The starting design is a nanobody of 113 residues, modelled against a 2Fe-2S ferredoxin-type domain-containing protein from Bdellovibrionales. Residues are numbered sequentially along each chain, without an antibody numbering scheme.

Target sequence: MPKVIIPQKNMTLDVEVGSNLMQVLLQAGLPVASSCDGDGICSMCRMKISGDVNPPELYEMDSLKRNKCEEGDRLSCQISITQDITVHTKYW

Starting nanobody: DVQLQASGGGSVQAGGSLRLSCVASQNIFATARSGWYRQVPGSQRERVALIVNNIKVYAGSVEGRFTISRDNAKNSIYLQMNNLKPEDSAVYYCRAESDSEYWGQGTQVTVSS

Predicted structure:
Amino acid sequence: MPKVIIPQKNMTLDVEVGSNLMQVLLQAGLPVASSCDGDGICSMCRMKISGDVNPPELYEMDSLKRNKCEEGDRLSCQISITQDITVHTKYW
Amino acid sequence: DVQLQASGGGSVQAGGSLRLSCVASQNIFATARSGWYRQVPGSQRERVALIVNNIKVYAGSVEGRFTISRDNAKNSIYLQMNNLKPEDSAVYYCRAESDSEYWGQGTQVTVSS
């Protein structure tokens, strides 16, 4: 099972392949904000991700740019977990 | 009215293993946010491991050494604790949360160097 490593919270999650990153973080009790309910519009779920993940679609790239997100930010609601990853946010 | 009964604690040398069990009086672990917490006297309870649906969550200090599991047929959750260290000594509590929150009575784990 792939792992989500969360150094800021001293936590590690074992998740199923293909799991949505925002959803597994919420189920684990971590605060991940969203006003767009995971549709990739609001960028409140933004975070840095180390590891191999799905590339961003054009609408995610547009949302990140429109919301003035930092270089390298990803929207956790748009991440499908297939391998071990490490995540970091400014809002934890 | 759900009751949780924790067991399996004891004394062990560093490097040893213990398996904790928590039995519920009703079938609650299938749908509850369930897990293990531990407490040293004078400190807050700290989260050790959770199981939520198919997600297993571990404190970084126990990752790779502890494994949480669930057996819905026996209304039970377990914590397999391997490569135990003196800093793992604590009272371990099981917890289940759904509409209400339920705690077991605790089981003492003591790891000597």

The nanobody lies along a target strand, pairing backbone to backbone: K56 and Y58 of CDR2 hydrogen-bond with target D14 and T12, and framework G60 with target N10. Binder I55 and V57 rest on a largely hydrophobic patch between this strand and a helix, formed by target L13, V15, V24, Q27 and A28. Around the edges, binder R33 and N53 hydrogen-bond to target Q27, and binder N54 to target E16. From the framework, R47 leans on target M11, while E63 touches target T12 and forms a salt bridge with target K3.

Every structure and outcome here comes from calculation, with no affinity measured. Each mutant is compared with the parent sequence, meaning the best design up to that point, and mutations always refer to the binder.

The first mutation is I55->V in CDR2, where isoleucine contacts target L13, V15, V24 and Q27. Predicted affinity is higher, and this mutant becomes the parent sequence. Valine keeps L13, V15 and V24 but no longer reaches Q27, and binder N53 also loses its hydrogen bond to Q27. The hydrophobic contacts survive, but since the visible changes are all losses, they do not explain the gain.

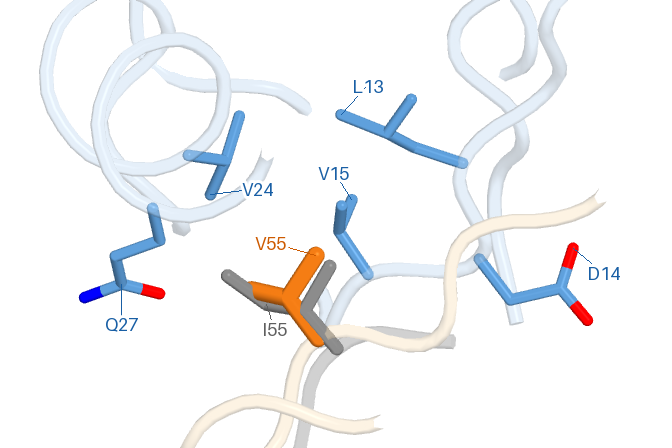
I55->V beside target L13, D14, V15, V24 and Q27, with the old side chain gray, the new one orange and target residues blue. The close-ups each come from a single predicted structure, whose polar contacts are dashed; the description keeps to bonds found in a majority of the models.

N54->L/V55->L changes neighboring CDR2 residues. N54 lies against target E16 and hydrogen-bonds to it, while V55 touches target L13, V15 and V24. The pair is disfavored by the calculation. L54 still touches E16 but cannot hydrogen-bond through its side chain, and L55 keeps L13 while trading V15 and V24 for Q27 and A28. Either the lost polar bond or the shifted packing could be responsible.

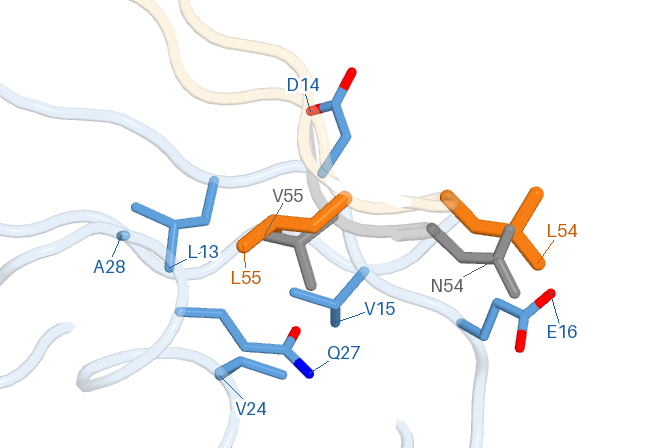
N54->L/V55->L with target L13, D14, V15, E16, V24, Q27 and A28.

Further along CDR2, V57->R/Y58->M replaces a valine that sits on target L13 and A28 and a tyrosine whose backbone pairs with target T12. This mutant is a much poorer predicted binder, and the calculation cannot place it reliably on the target. Arginine would bring a charge to a hydrophobic patch and methionine removes an aromatic ring, but their effects cannot be separated here.

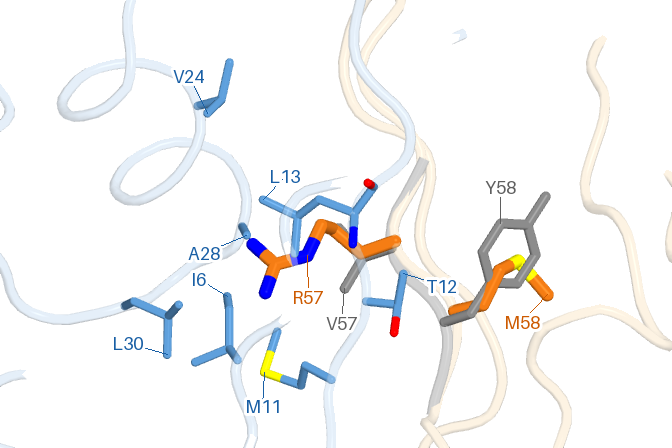
V57->R/Y58->M laid onto the parent's pose, with target I6, M11, T12, L13, V24, A28 and L30.

Y58->L alters only the tyrosine, whose link to target T12 runs through the backbone. The modelled interaction gets far weaker, and no dependable binding geometry emerges. Leucine has the same backbone groups, so the tyrosine side chain seems to contribute something beyond that hydrogen bond, perhaps by supporting the paired strand.

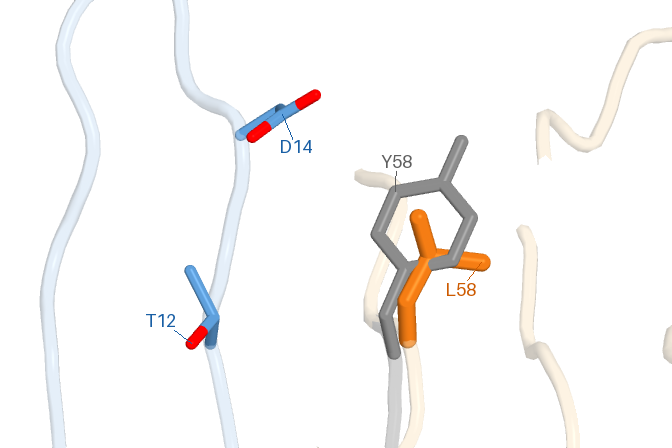
Y58->L laid onto the parent's pose, near target T12 and D14.

In CDR1, R33->E reverses the charge of a residue that hydrogen-bonds to the backbone of target Q27. The mutation is predicted to be deleterious. E33 makes no consistent contact with the target, and binder V55 loses its contact with target L13. Arginine can donate a hydrogen bond to a backbone carbonyl, whereas the shorter, negatively charged glutamate cannot, which may loosen this side of the interface.

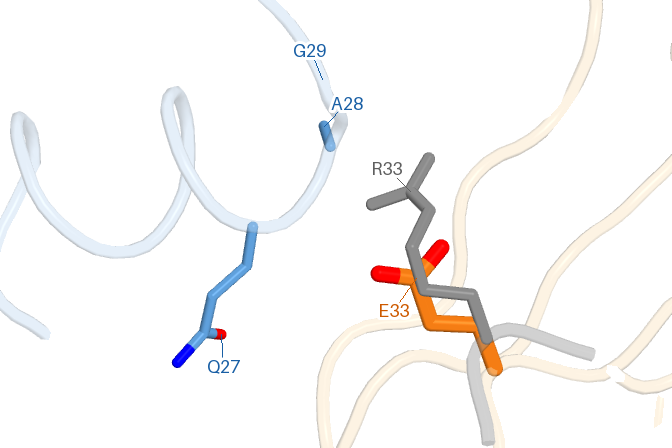
R33->E with target Q27, A28 and G29.

Y58->H puts a different ring at the position that pairs with target T12. Predicted affinity is much lower, and the placement of the nanobody becomes uncertain. Histidine is aromatic but smaller and more polar than tyrosine, so aromatic character alone appears insufficient.

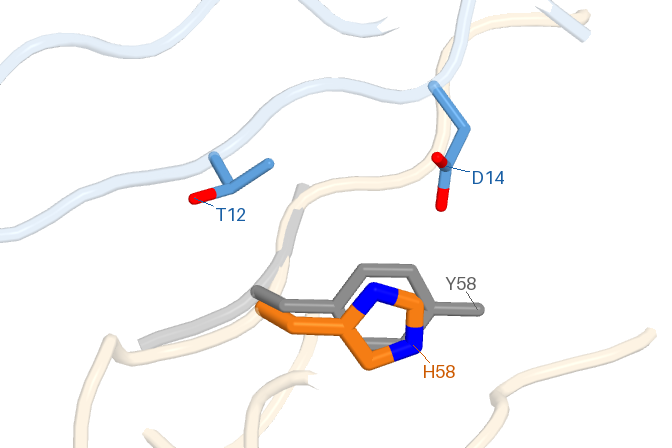
Y58->H with target T12 and D14.

With Y58->E, the same strand-pairing position opposite target T12 receives an acidic side chain. The calculation strongly disfavors it and yields no trustworthy complex. Repulsion from nearby target D14 is conceivable, but leucine and histidine also fare badly, so loss of the tyrosine ring is the simpler inference.

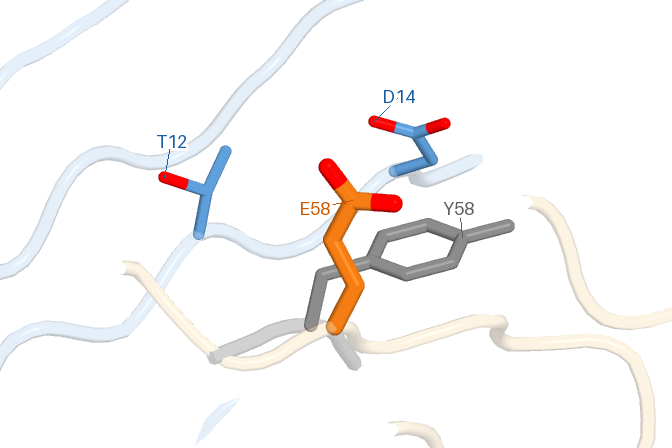
Y58->E laid onto the parent's pose, near target T12 and D14.

V55->M/K56->M places adjacent methionines in CDR2. In the parent sequence, V55 contacts target L13, V15 and V24, and K56 pairs its backbone with target D14. The modelled interaction gets stronger, and both mutations are carried forward. M55 keeps the valine's contacts and extends to Q27 and A28. M56 preserves the backbone bond and adds side-chain packing against target M1 and D14. Long, flexible, nonpolar side chains plausibly cover this surface more fully, though the credit belongs to the pair.

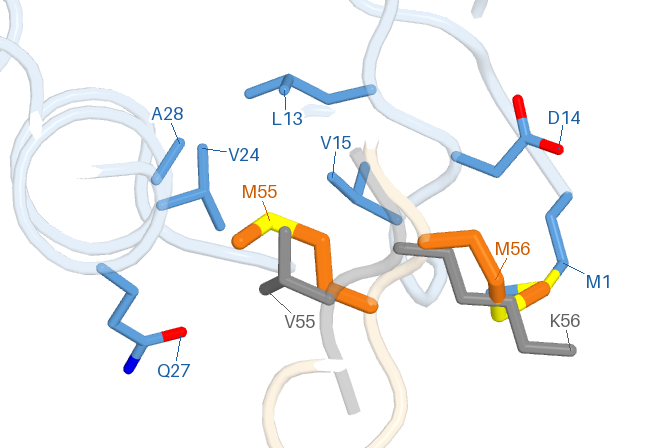
V55->M/K56->M with target M1, L13, D14, V15, V24, Q27 and A28.

R33->E/M56->K removes the arginine bonded to the backbone of target Q27, along with the methionine that lies against target M1 and D14. The result is a far poorer predicted binder. E33 only grazes Q27, and K56 retains the backbone bond to D14 without the methionine's packing. Binder R47 gains a hydrogen bond to the backbone of target A28, evidently too little to compensate. R33->E was already disfavored in an earlier parent, so the loss cannot be assigned to lysine alone.

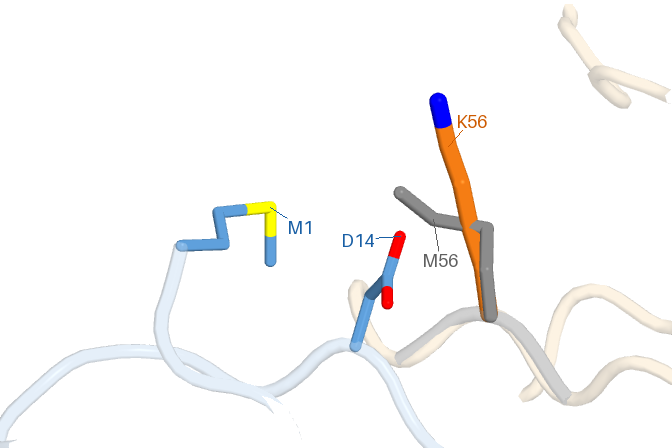
The M56->K mutation with target M1 and D14.

V57->I adds a methylene group to the side chain resting on target L13 and A28. This is predicted to be neutral, and the parent sequence keeps valine. Isoleucine touches the same target residues, suggesting that the site has room for a slightly larger branched side chain but offers it nothing extra.

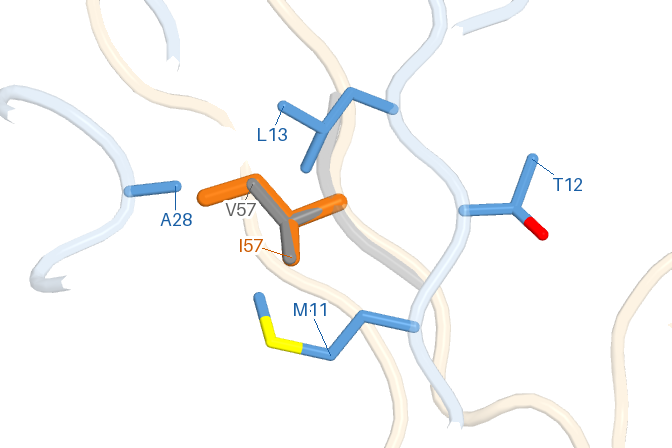
V57->I with target M11, T12, L13 and A28.

R33->G removes the side chain that reaches from CDR1 to the backbone of target Q27. Predicted affinity falls sharply, and the model no longer settles on a clear arrangement. Glycine introduces no negative charge, so together with the glutamate result this points to a contribution from arginine itself. Added backbone flexibility may contribute to the loss.

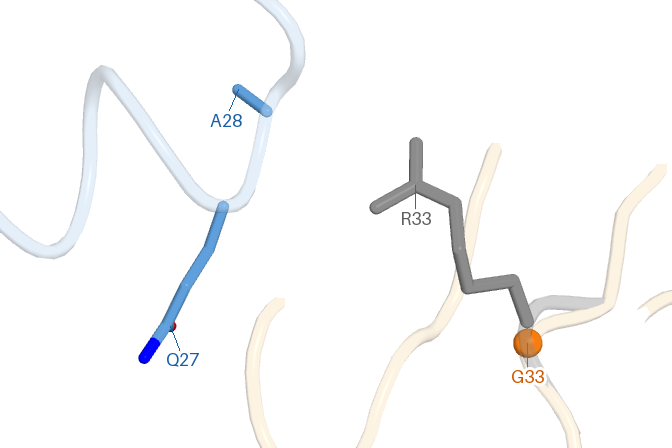
R33->G laid onto the parent's pose, near target Q27 and A28.

M56->T shortens the residue that contacts target M1 and D14 and pairs with the D14 backbone. The mutation is predicted to be strongly deleterious, leaving the binding mode unresolved. Lysine supported the strand pairing in earlier designs, so methionine is not the only workable residue. Both are long and unbranched, and the short, branched threonine may lack the reach or shape this position needs.

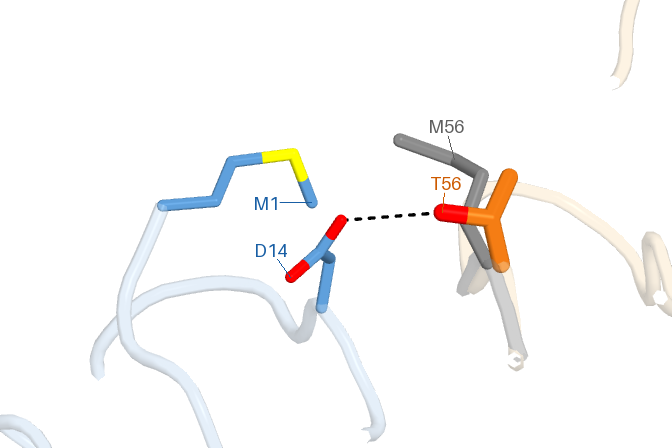
M56->T with target M1 and D14.

Y58->S replaces a tyrosine that, in the current parent sequence, both pairs with target T12 and leans against target D14. The modelled interaction is much weaker, with no reliable docking. Serine offers a hydroxyl but none of the ring's bulk or reach, which again suggests that the ring matters.

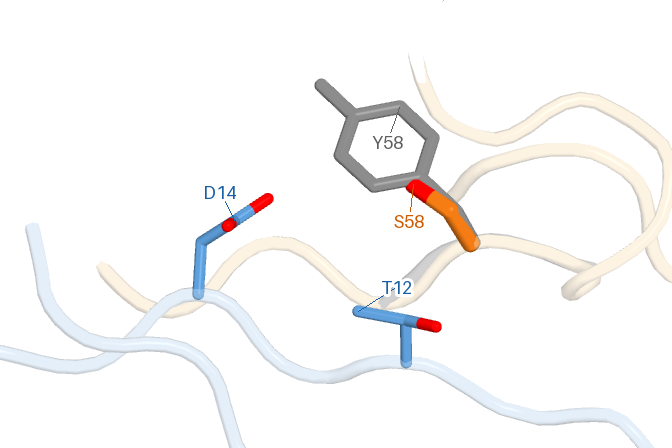
Y58->S with target T12 and D14.

N54->Y/V57->Y introduces aromatic residues where asparagine touches and hydrogen-bonds to target E16 and valine contacts target L13 and A28. The calculation heavily disfavors this mutant and cannot position it with confidence. Tyrosine may be too bulky for a site that accepts valine and isoleucine, but the change at position 54 could also be responsible.

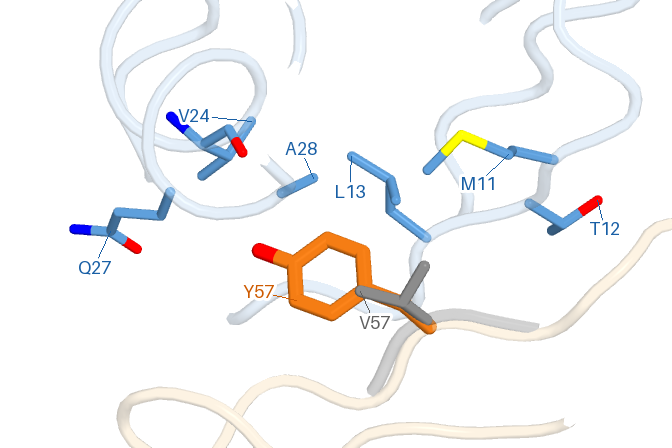
The V57->Y mutation laid onto the parent's pose, with target M11, T12, L13, V24, Q27 and A28.

A59->W enlarges a CDR2 residue that makes only glancing contact with target N10. The mutation is predicted to be beneficial and joins the parent sequence. W59 lies against target M11. The broad indole ring suits a flexible, nonpolar methionine side chain and probably buries surface that alanine cannot reach.

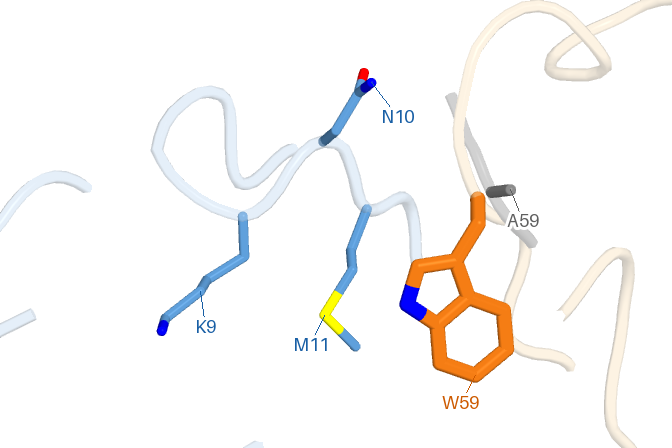
A59->W with target K9, N10 and M11.

R33->L/Y58->F alters the arginine bonded to the backbone of target Q27 and the tyrosine paired with target T12. Predicted affinity is lower, so the parent sequence stands. L33 has no lasting contact with the target, whereas F58 preserves the backbone bond to T12. That fits a need for a six-membered ring at position 58 and a hydrogen-bond donor at position 33. Phenylalanine is not tested alone, however, so removing the hydroxyl may also carry a cost.

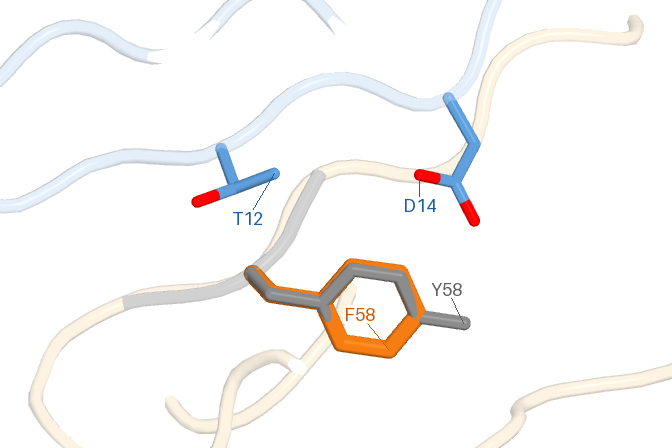
The Y58->F mutation with target T12 and D14.

The best design overall carries I55->M/K56->M/A59->W relative to the start. It is a far better predicted binder than the starting nanobody, although its modelled interface is only moderately confident.

Final sequence: DVQLQASGGGSVQAGGSLRLSCVASQNIFATARSGWYRQVPGSQRERVALIVNNMMVYWGSVEGRFTISRDNAKNSIYLQMNNLKPEDSAVYYCRAESDSEYWGQGTQVTVSS

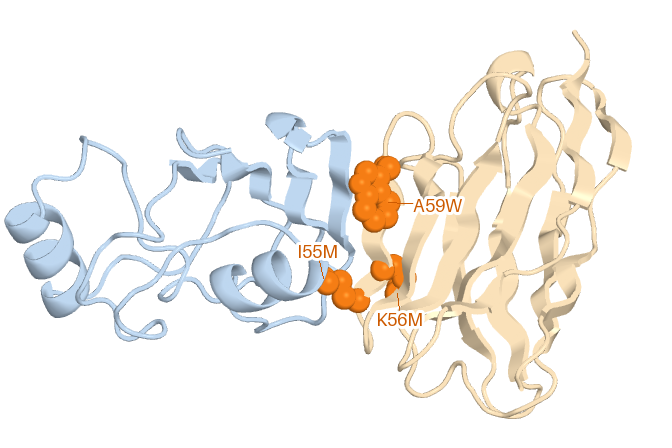
The final complex, with the target pale blue, the binder pale orange and the side chains that differ from the start shown as orange spheres.

For this target, the predictions favor a binder that pairs its backbone with the exposed strand, through positions 56, 58 and 60 opposite target D14, T12 and N10, and covers the neighboring surface with nonpolar side chains. Methionines at 55 and 56 are favored together, the first spanning target L13, V15, V24, Q27 and A28, the second reaching target M1 and D14. Position 57 suits valine or isoleucine against target L13, and position 59 benefits from tryptophan against target M11.

The predictions also favor keeping binder R33, for its hydrogen bond to the backbone of target Q27, and binder Y58, whose ring seems important even though its steadiest contact is through the backbone. N54 is reasonably left beside target E16, though its replacements are tested only in pairs. The calculations argue against glutamate or glycine at 33, threonine at 56, and leucine, histidine, glutamate or serine at 58. Charged or bulky residues at 57 also look unpromising, on the weaker evidence of double mutants.